The target is the protein component of bacterial ribonuclease P: MGKLSERLTKKEIDELMREGIKIREKSLTFIYKKKESLKVAFIPVGTKKAVERNRLKRKVREIFLKYQDSFKKIWIAIIIPPFVIKRDNLVISKDFERFLWRLKNEEVDININ

The starting binder is an antibody Fv: VH: QVQLQESGPGLVKPSETLSLTCTVSGFSVSDYNLHWVRQAPGKGLEWLGVIYHSGDTSYNTPFTSRLTISVDTSKNQFSLKLSSVTAADTAVYYCAREGYYASDHWGQGTLVTVSS VL: EIVLTQSPDFQSVTPKEKVTITCRASQSVYYFLHWYQQKPDQSPKLLIKHASILESGIPSRFSGSGSGTDFTLTINSLEAEDAATYYCQQSFSLPDTFGQGTKLEIK

Here is the predicted structure of the unmutated complex.
């Protein structure tokens, strides 16, 4: 169970979507911005059924938890397409590893202006 | 100055493979997500796929079995191969660079005609 | 797949008039909606990124607004050189998709 401050509010998600940096990976898209604490939103796309949306959120959240200690002072929105439900967890994990690599090398200007 | 330029045969026979190369300058292909987009004569723009800075790819659903996008870092180029072409694949093909949020630089486009 | 529907498909306009083009997304794309201009026999040119950010080198008569599902491109005082086809594009969810285009002609 995440800490109380790990959830983004609707207004915080809107700010993040407006101002954040988008990093596309193979299965997931990450929209992030440097902040004073860790907050995360899991955003399923392309399905309206609550059961399916919750399954997608849970799958990706469980993988994220394996990496959460590597994230600090950052807000992240994780965009989750429907095909992720059937994607191998190792493929999803590699998306997180590539995203972390990007964050550790934030002085390298990739895909930024 | 950022530039992209498509090259390849302008005429391809049905059932063969369409092969194009995008040569870039002013940036490294390994630093950006890079796209292929096409436009059939008189029609709108159609997104084909992307190669990410990581080397992974994503393809538009109709093309997943026929499309390969690859990169050659040593030549600063990325390429498109579309197999088993038909007349429906006749289009102007564009390469584009994904900048901050959107595709900020495009090649000039190259017309590929699929005909006997 | 997110469908983008532009309106109108075609518009013939007089120079100096204000032009408004709309783009409606089948589901929210938040701010990840971009506008391109394409003149005959030319490649697309980025005008507006991220709903409302004017790309460097684009005249200030162009502006964009909206979020979520409803977006607008505005040309405040049309110039003859603005005759072109305009496309919206979303980059929120794969696959990337374009609107069908809006063709502007000058009377």
């Amino acid at each position: 169970m995440g800490k109380l401050s790990e959830r983004l509010t609707k207004k915080e998600i809107d700010e993040l979507m407006r101002e954040g940096i988008k990093i596309r990976e193979k299965s997931l898209t990450f929209i992030y911005k440097k902040k004073e604490s860790l907050k995360v939103a899991f955003i399923p796309v392309g399905t309206k059924k609550a059961v399916e949306r919750n399954r997608l959120k849970r799958k990706v959240r469980e993988i994220f938890l394996k990496y959460q200690d590597s994230f600090k002072k950052i807000w992240i929105a994780i965009i989750i397409p429907p095909f992720v439900i059937k994607r191998d967890n190792l493929v999803i994990s590699k998306d997180f590893e590539r995203f972390l690599w990007r964050l550790k090398n934030e002085e390298v200007d990739i895909n930024i202006n | 100055q950022v530039q992209l330029q498509e090259s390849g045969p302008g005429l391809v026979k049905p059932s063969e493979t369409l092969s194009l190369t995008c040569t870039v300058s002013g940036f490294s292909v390994s630093d950006y997500n890079l796209h292929w987009v096409r436009q059939a004569p008189g029609k709108g723009l159609e997104w084909l796929g992307v190669i990410y800075h990581s080397g992974d790819t994503s393809y538009n659903t109709p093309f997943t079995s026929r499309l390969t996008i690859s990169v050659d870092t040593s030549k600063n180029q990325f390429s498109l191969k579309l197999s088993s072409v038909t007349a429906a694949d006749t289009a102007v093909y564009y390469c584009a660079r994904e900048g901050y949020y959107a595709s900020d630089h495009w090649g000039q486009g190259t017309l590929v005609t699929v005909s006997s | 797949e997110i469908v983008l529907t532009q309106s109108p498909d075609f518009q013939s306009v007089t120079p100096k008039e204000k032009v408004t083009i709309t783009c409606r997304a089948s589901q929210s794309v938040y701010y990840f909606l971009h506008w391109y201009q394409q003149k005959p026999d030319q490649s697309p040119k980025l005008l507006i990124k991220h709903a409302s950010i004017l790309e460097s080198g684009i005249p200030s008569r162009f502006s964009g607004s909206g979020s979520g599902t409803d977006f607008t491109l505005t040309i405040n005082s049309l110039e003859a050189e603005d005759a072109a086809t305009y496309y919206c594009q979303q980059s929120f969810s794969l696959p990337d998709t374009f609107g069908q285009g809006t063709k502007l002609e000058i009377k």

Residues are numbered sequentially along each chain, with HC and LC marking the binder's heavy and light chains. Every structure here, and every gain, loss or tie, was computed rather than measured.

The site centred on a target strand carrying Ile21, Lys22 and Arg24. On one side, LC aromatics covered a hydrophobic patch of target Met17, Ile31, Val45 and Ile79. On the other, CDR-H2 met the target's Glu25–Lys26 loop and helical Arg98.

The first step was LC F92E, at a CDR-L3 phenylalanine that lay against target Met17, Val45 and Ile79. Predicted affinity fell far below that of the parent, the best design so far. The variant could not be placed reliably on the target, but pressing a carboxylate into a greasy patch would probably be costly.

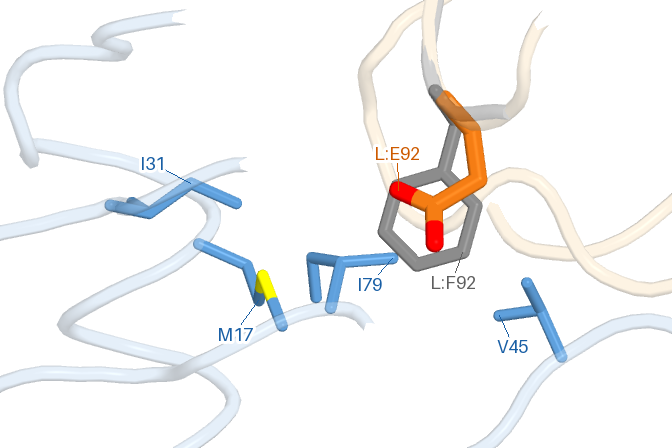
LC F92E laid onto the parent's pose near target Met17, Ile31, Val45 and Ile79, with the old side chain gray, the new one orange and target residues blue. Each close-up shows one of several predicted models, with close polar atoms joined by dashes; some don't hold up in repeat predictions, and the text doesn't count them.

Next came HC Y100N + LC Y30V. HC Tyr100, in CDR-H3, touched target Ile21 and Ile112, while LC Tyr30, in CDR-L1, touched target Ile13 and Met17. The pair was predicted to weaken binding greatly, and no dependable model of the complex emerged. Losing two large rings from nonpolar surfaces is a plausible cause, though their shares cannot be separated.

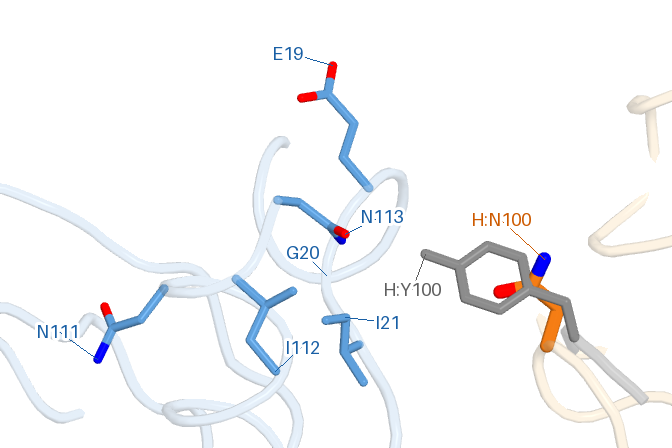
HC Y100N near target Gly20, Ile21 and Ile112.

LC S91D changed a CDR-L3 serine whose backbone hydrogen-bonded to target Lys22 and Arg24, and whose hydroxyl also bonded to that lysine. The computed verdict was a gain, and the variant became the parent. The aspartate kept both backbone bonds and formed a salt bridge with target Lys22, which likely helped in this background. Elsewhere, LC Leu94 reached target Arg24 and HC Tyr100 left target Ile112.

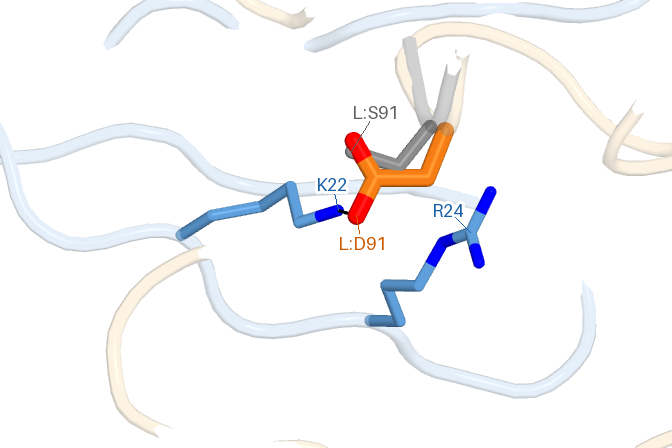
LC S91D with target Lys22 and Arg24.

In the same loop, LC S93M replaced a serine that only grazed target Arg24 and Val45. It was predicted to enhance affinity over the parent and was carried forward. The methionine settled against target Val45, presumably extending the hydrophobic contact, and a salt bridge appeared between HC Glu98 and target Arg24.

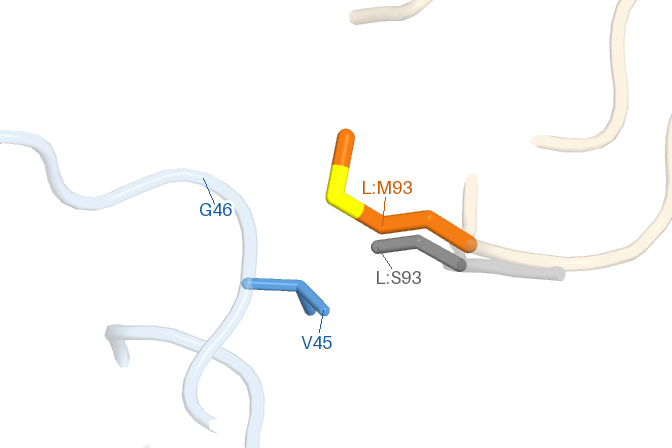
LC S93M beside target Val45 and Gly46.

HC Y100Q altered the tyrosine that now rested on target Ile21 and hydrogen-bonded to target Glu106. The modelled affinity matched that of the parent, which was retained. Glutamine merely brushed target Ile21 and Lys22, suggesting that the ring and its hydrogen bond contributed little net binding.

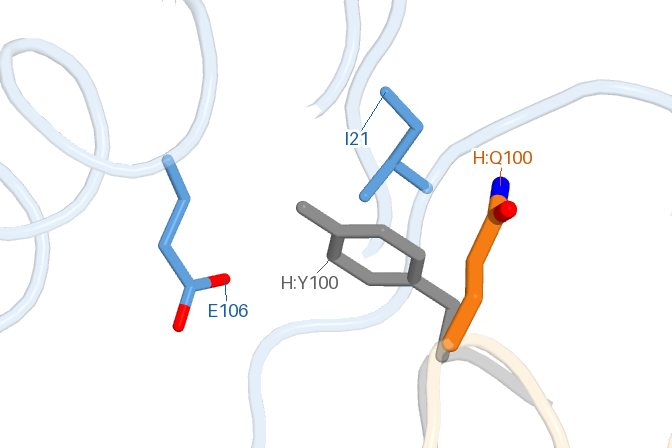
HC Y100Q with target Ile21 and Glu106.

HC Y100Q + HC S103T paired that mutation with one at a CDR-H3 serine lacking any persistent target contact. Predicted binding strength seemed level with the parent's, and neither was kept. The glutamine again skimmed target Ile21 and Lys22, while the threonine found no stable partner, so its extra methyl probably mattered little.

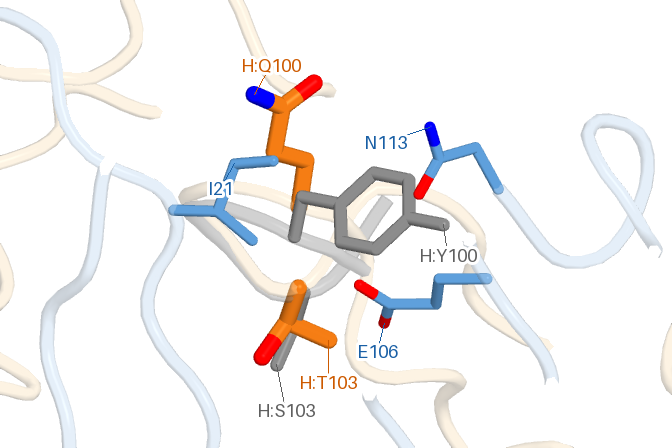
HC Y100Q + HC S103T with target Ile21, Glu106 and Asn113.

HC S54K lengthened a CDR-H2 serine in glancing contact with target Arg98. Computed affinity stayed level, and the parent stood. The lysine lay along target Arg98 and Trp101, but any benefit from that packing may have been offset by placing a positive charge beside an arginine.

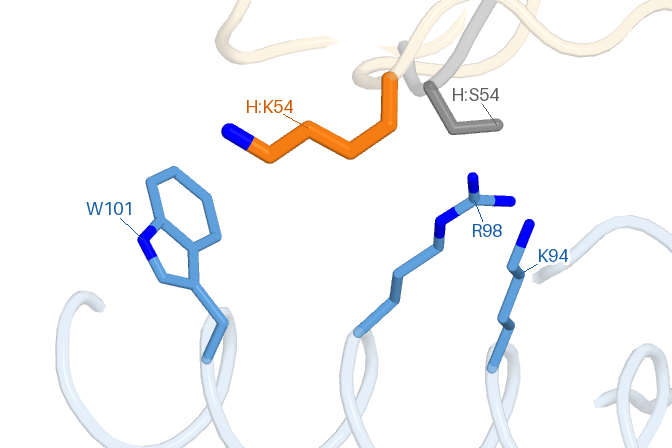
HC S54K near target Lys94, Arg98 and Trp101.

HC Y52R removed a CDR-H2 ring that spanned target Arg24, Glu25 and Lys26. It was predicted to weaken binding and was dropped. The arginine touched target Glu25 and hydrogen-bonded to the backbone of target Arg24. However, HC Asn33 lost its own bond to that backbone, and HC His53 lost its hold on target Glu25. The new side chain apparently bound at its neighbours' expense.

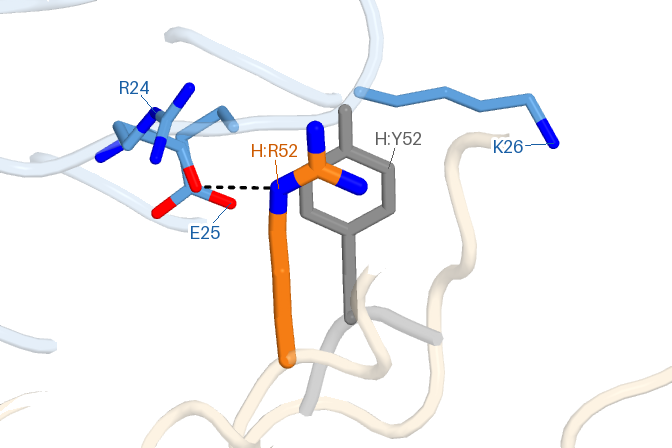
HC Y52R with target Arg24, Glu25 and Lys26.

Next door, HC H53W replaced a histidine that hydrogen-bonded to target Glu25 and leaned on both it and target Arg102. The computed verdict was a loss, so the histidine stayed. Tryptophan contacted target Trp101 and Arg102 but gave up Glu25, and the bond from HC Asn33 to the target backbone vanished again. The larger ring probably could not repay those polar contacts.

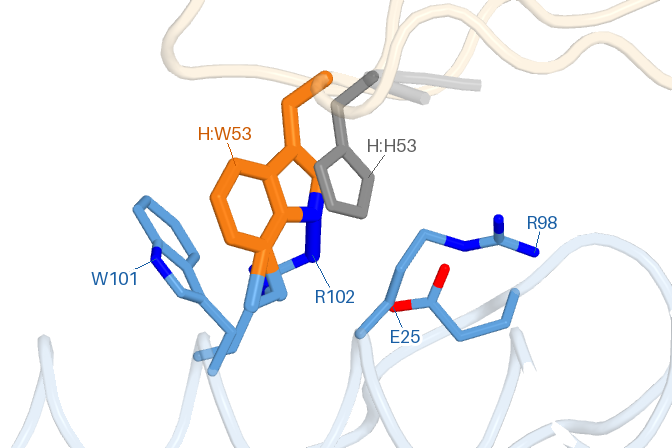
HC H53W among target Glu25, Arg98, Trp101 and Arg102.

LC F92Y + LC M93I changed two residues that sat on target Val45, the phenylalanine also touching target Ile79. The pair was predicted to preserve affinity and was not adopted. Both replacements kept the same packing partners, although the salt bridge from HC Glu98 to target Arg24 was lost. The patch seemed to accept different shapes of largely nonpolar side chain.

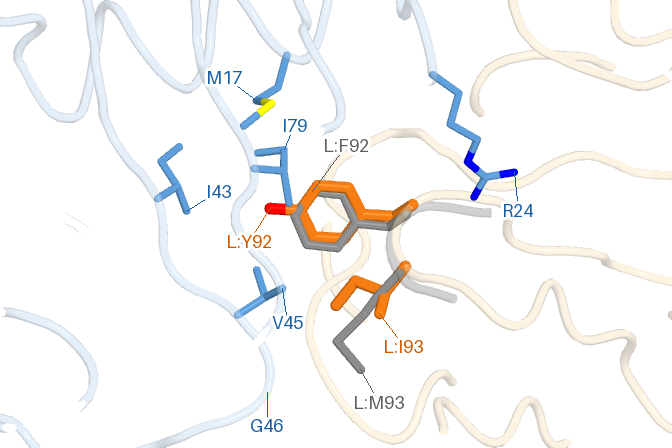
LC F92Y + LC M93I near target Met17, Arg24, Val45 and Ile79.

HC Y100E + LC F32P replaced the tyrosine contacting target Ile21 and Glu106, along with a CDR-L1 phenylalanine lying across target Met17, Lys22 and Ile31. The model showed a large loss in affinity, and the parent was kept. The glutamate made no lasting contact, the proline reached only target Lys22, and LC Asp91 lost both backbone bonds to the target. Proline may have uncovered the patch and disturbed the neighbouring loop, while glutamate may have been repelled by target Glu106. Neither was tested alone.

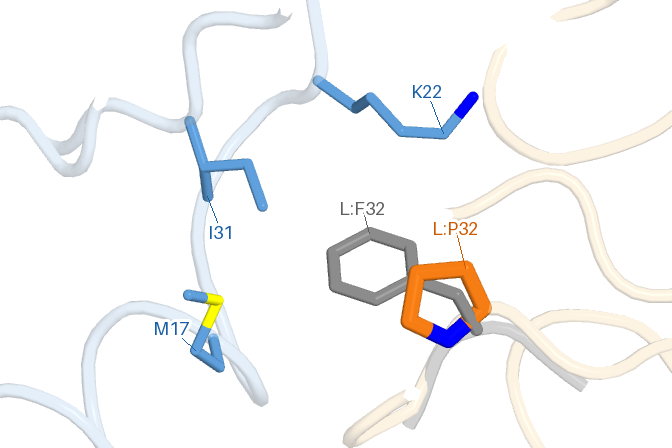
LC F32P with target Met17, Lys22 and Ile31.

HC Y100Q + LC F92L exchanged that same tyrosine and the phenylalanine on target Val45 and Ile79. Predicted binding strength was higher, and this variant became the parent. Glutamine rested on target Ile21, and leucine kept both of the phenylalanine's partners. HC Tyr101 gained packing and a backbone hydrogen bond with target Lys22, and HC His53 reached target Arg98. In exchange, HC Tyr52 left target Arg24, and hydrogen bonds from LC His50 to target Arg18 and from LC Asp91 to target Lys22 disappeared. Since HC Y100Q alone had been neutral, the leucine may have fitted the patch better, either by itself or together with the glutamine.

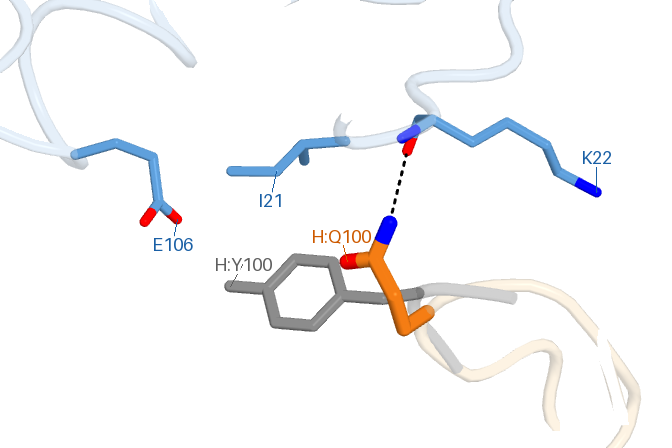
HC Y100Q with target Ile21, Lys22 and Glu106.

HC Y52R + HC Q100L changed the tyrosine on target Glu25 and Lys26 and the glutamine on target Ile21. Predicted affinity fell, and the pair was set aside. The arginine bonded to the backbone of target Arg24 and Glu25, while the leucine had no consistent contact. Hydrogen bonds appeared elsewhere, but HC Asn33 and HC His53 again let go of target Arg24 and Glu25. That echo of HC Y52R alone suggests the same disruption, though the leucine may have contributed.

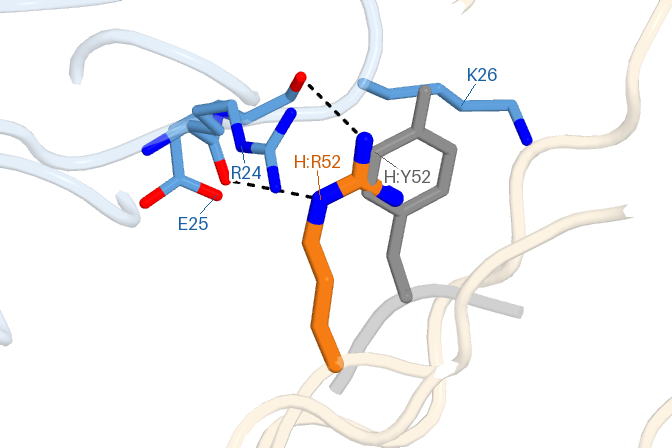
HC Y52R beside target Arg24, Glu25 and Lys26.

HC H53Y + LC D91S replaced the histidine contacting target Glu25 and Arg98 and the aspartate paired with target Lys22. The computed verdict was neutral, leaving the parent in place. Tyrosine preserved the bond to target Glu25 and touched target Arg102. Serine hydrogen-bonded to target Lys22 through both side chain and backbone, which perhaps made up for the missing salt bridge.

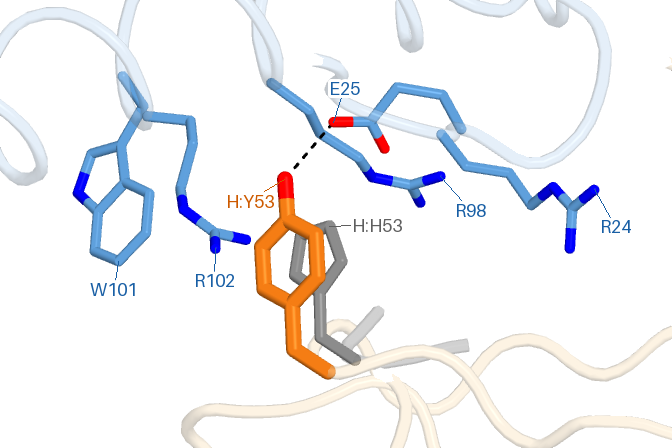
HC H53Y near target Glu25, Arg98, Trp101 and Arg102.

HC H53Y alone changed the same histidine on target Glu25 and Arg98. It was predicted to preserve affinity and was not carried forward. Tyrosine lost the target Arg98 contact but, unlike tryptophan, still packed against and hydrogen-bonded to target Glu25, probably the more important partner. Taken with the previous step, this implied that aspartate and serine at LC 91 were about equivalent in this parent.

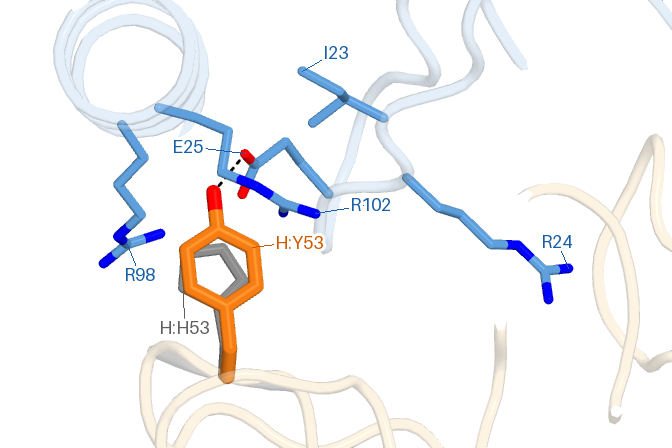
HC H53Y with target Arg24, Glu25, Arg98 and Arg102.

The best design overall carried HC Y100Q + LC S91D + LC F92L + LC S93M. Its interface was modelled with confidence, and it was predicted to bind far better than the start.

Its sequence is: VH: QVQLQESGPGLVKPSETLSLTCTVSGFSVSDYNLHWVRQAPGKGLEWLGVIYHSGDTSYNTPFTSRLTISVDTSKNQFSLKLSSVTAADTAVYYCAREGQYASDHWGQGTLVTVSS VL: EIVLTQSPDFQSVTPKEKVTITCRASQSVYYFLHWYQQKPDQSPKLLIKHASILESGIPSRFSGSGSGTDFTLTINSLEAEDAATYYCQQDLMLPDTFGQGTKLEIK

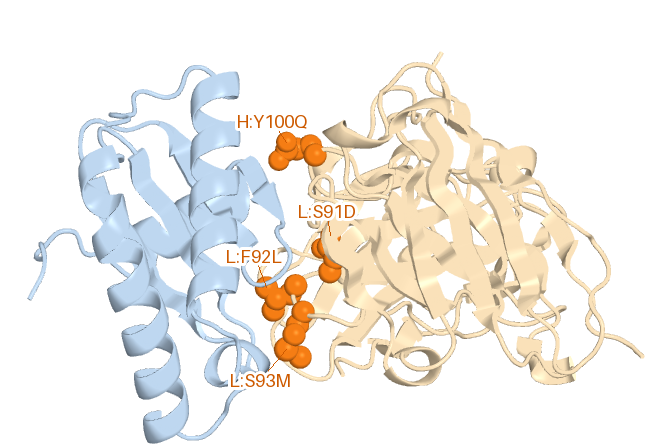
The whole final complex, with the target pale blue, the binder pale orange and side chains that differ from the start as orange spheres.

For this target, the predictions favour nonpolar cover over its Met17, Ile31, Val45 and Ile79 patch. That came from aromatics at LC 30 to 32, leucine or an aromatic at LC 92, and methionine over serine at LC 93, where isoleucine was tolerated in a pair. Target Lys22 and Arg24 suited acidic or hydrogen-bonding partners: LC Asp96, HC Glu98 and aspartate at LC 91, whose advantage over serine depended on the background. Around target Glu25, the models favour HC Tyr52, a hydrogen-bonding histidine or tyrosine at HC 53, and an undisturbed bond from HC Asn33 to the target backbone. HC 100 accepted either tyrosine or glutamine beside target Ile21.

The predictions argue against glutamate at LC 92, arginine at HC 52 and tryptophan at HC 53. They also suggest keeping the rings at LC 30 and 32, though these were only ever removed alongside a mutation at HC 100.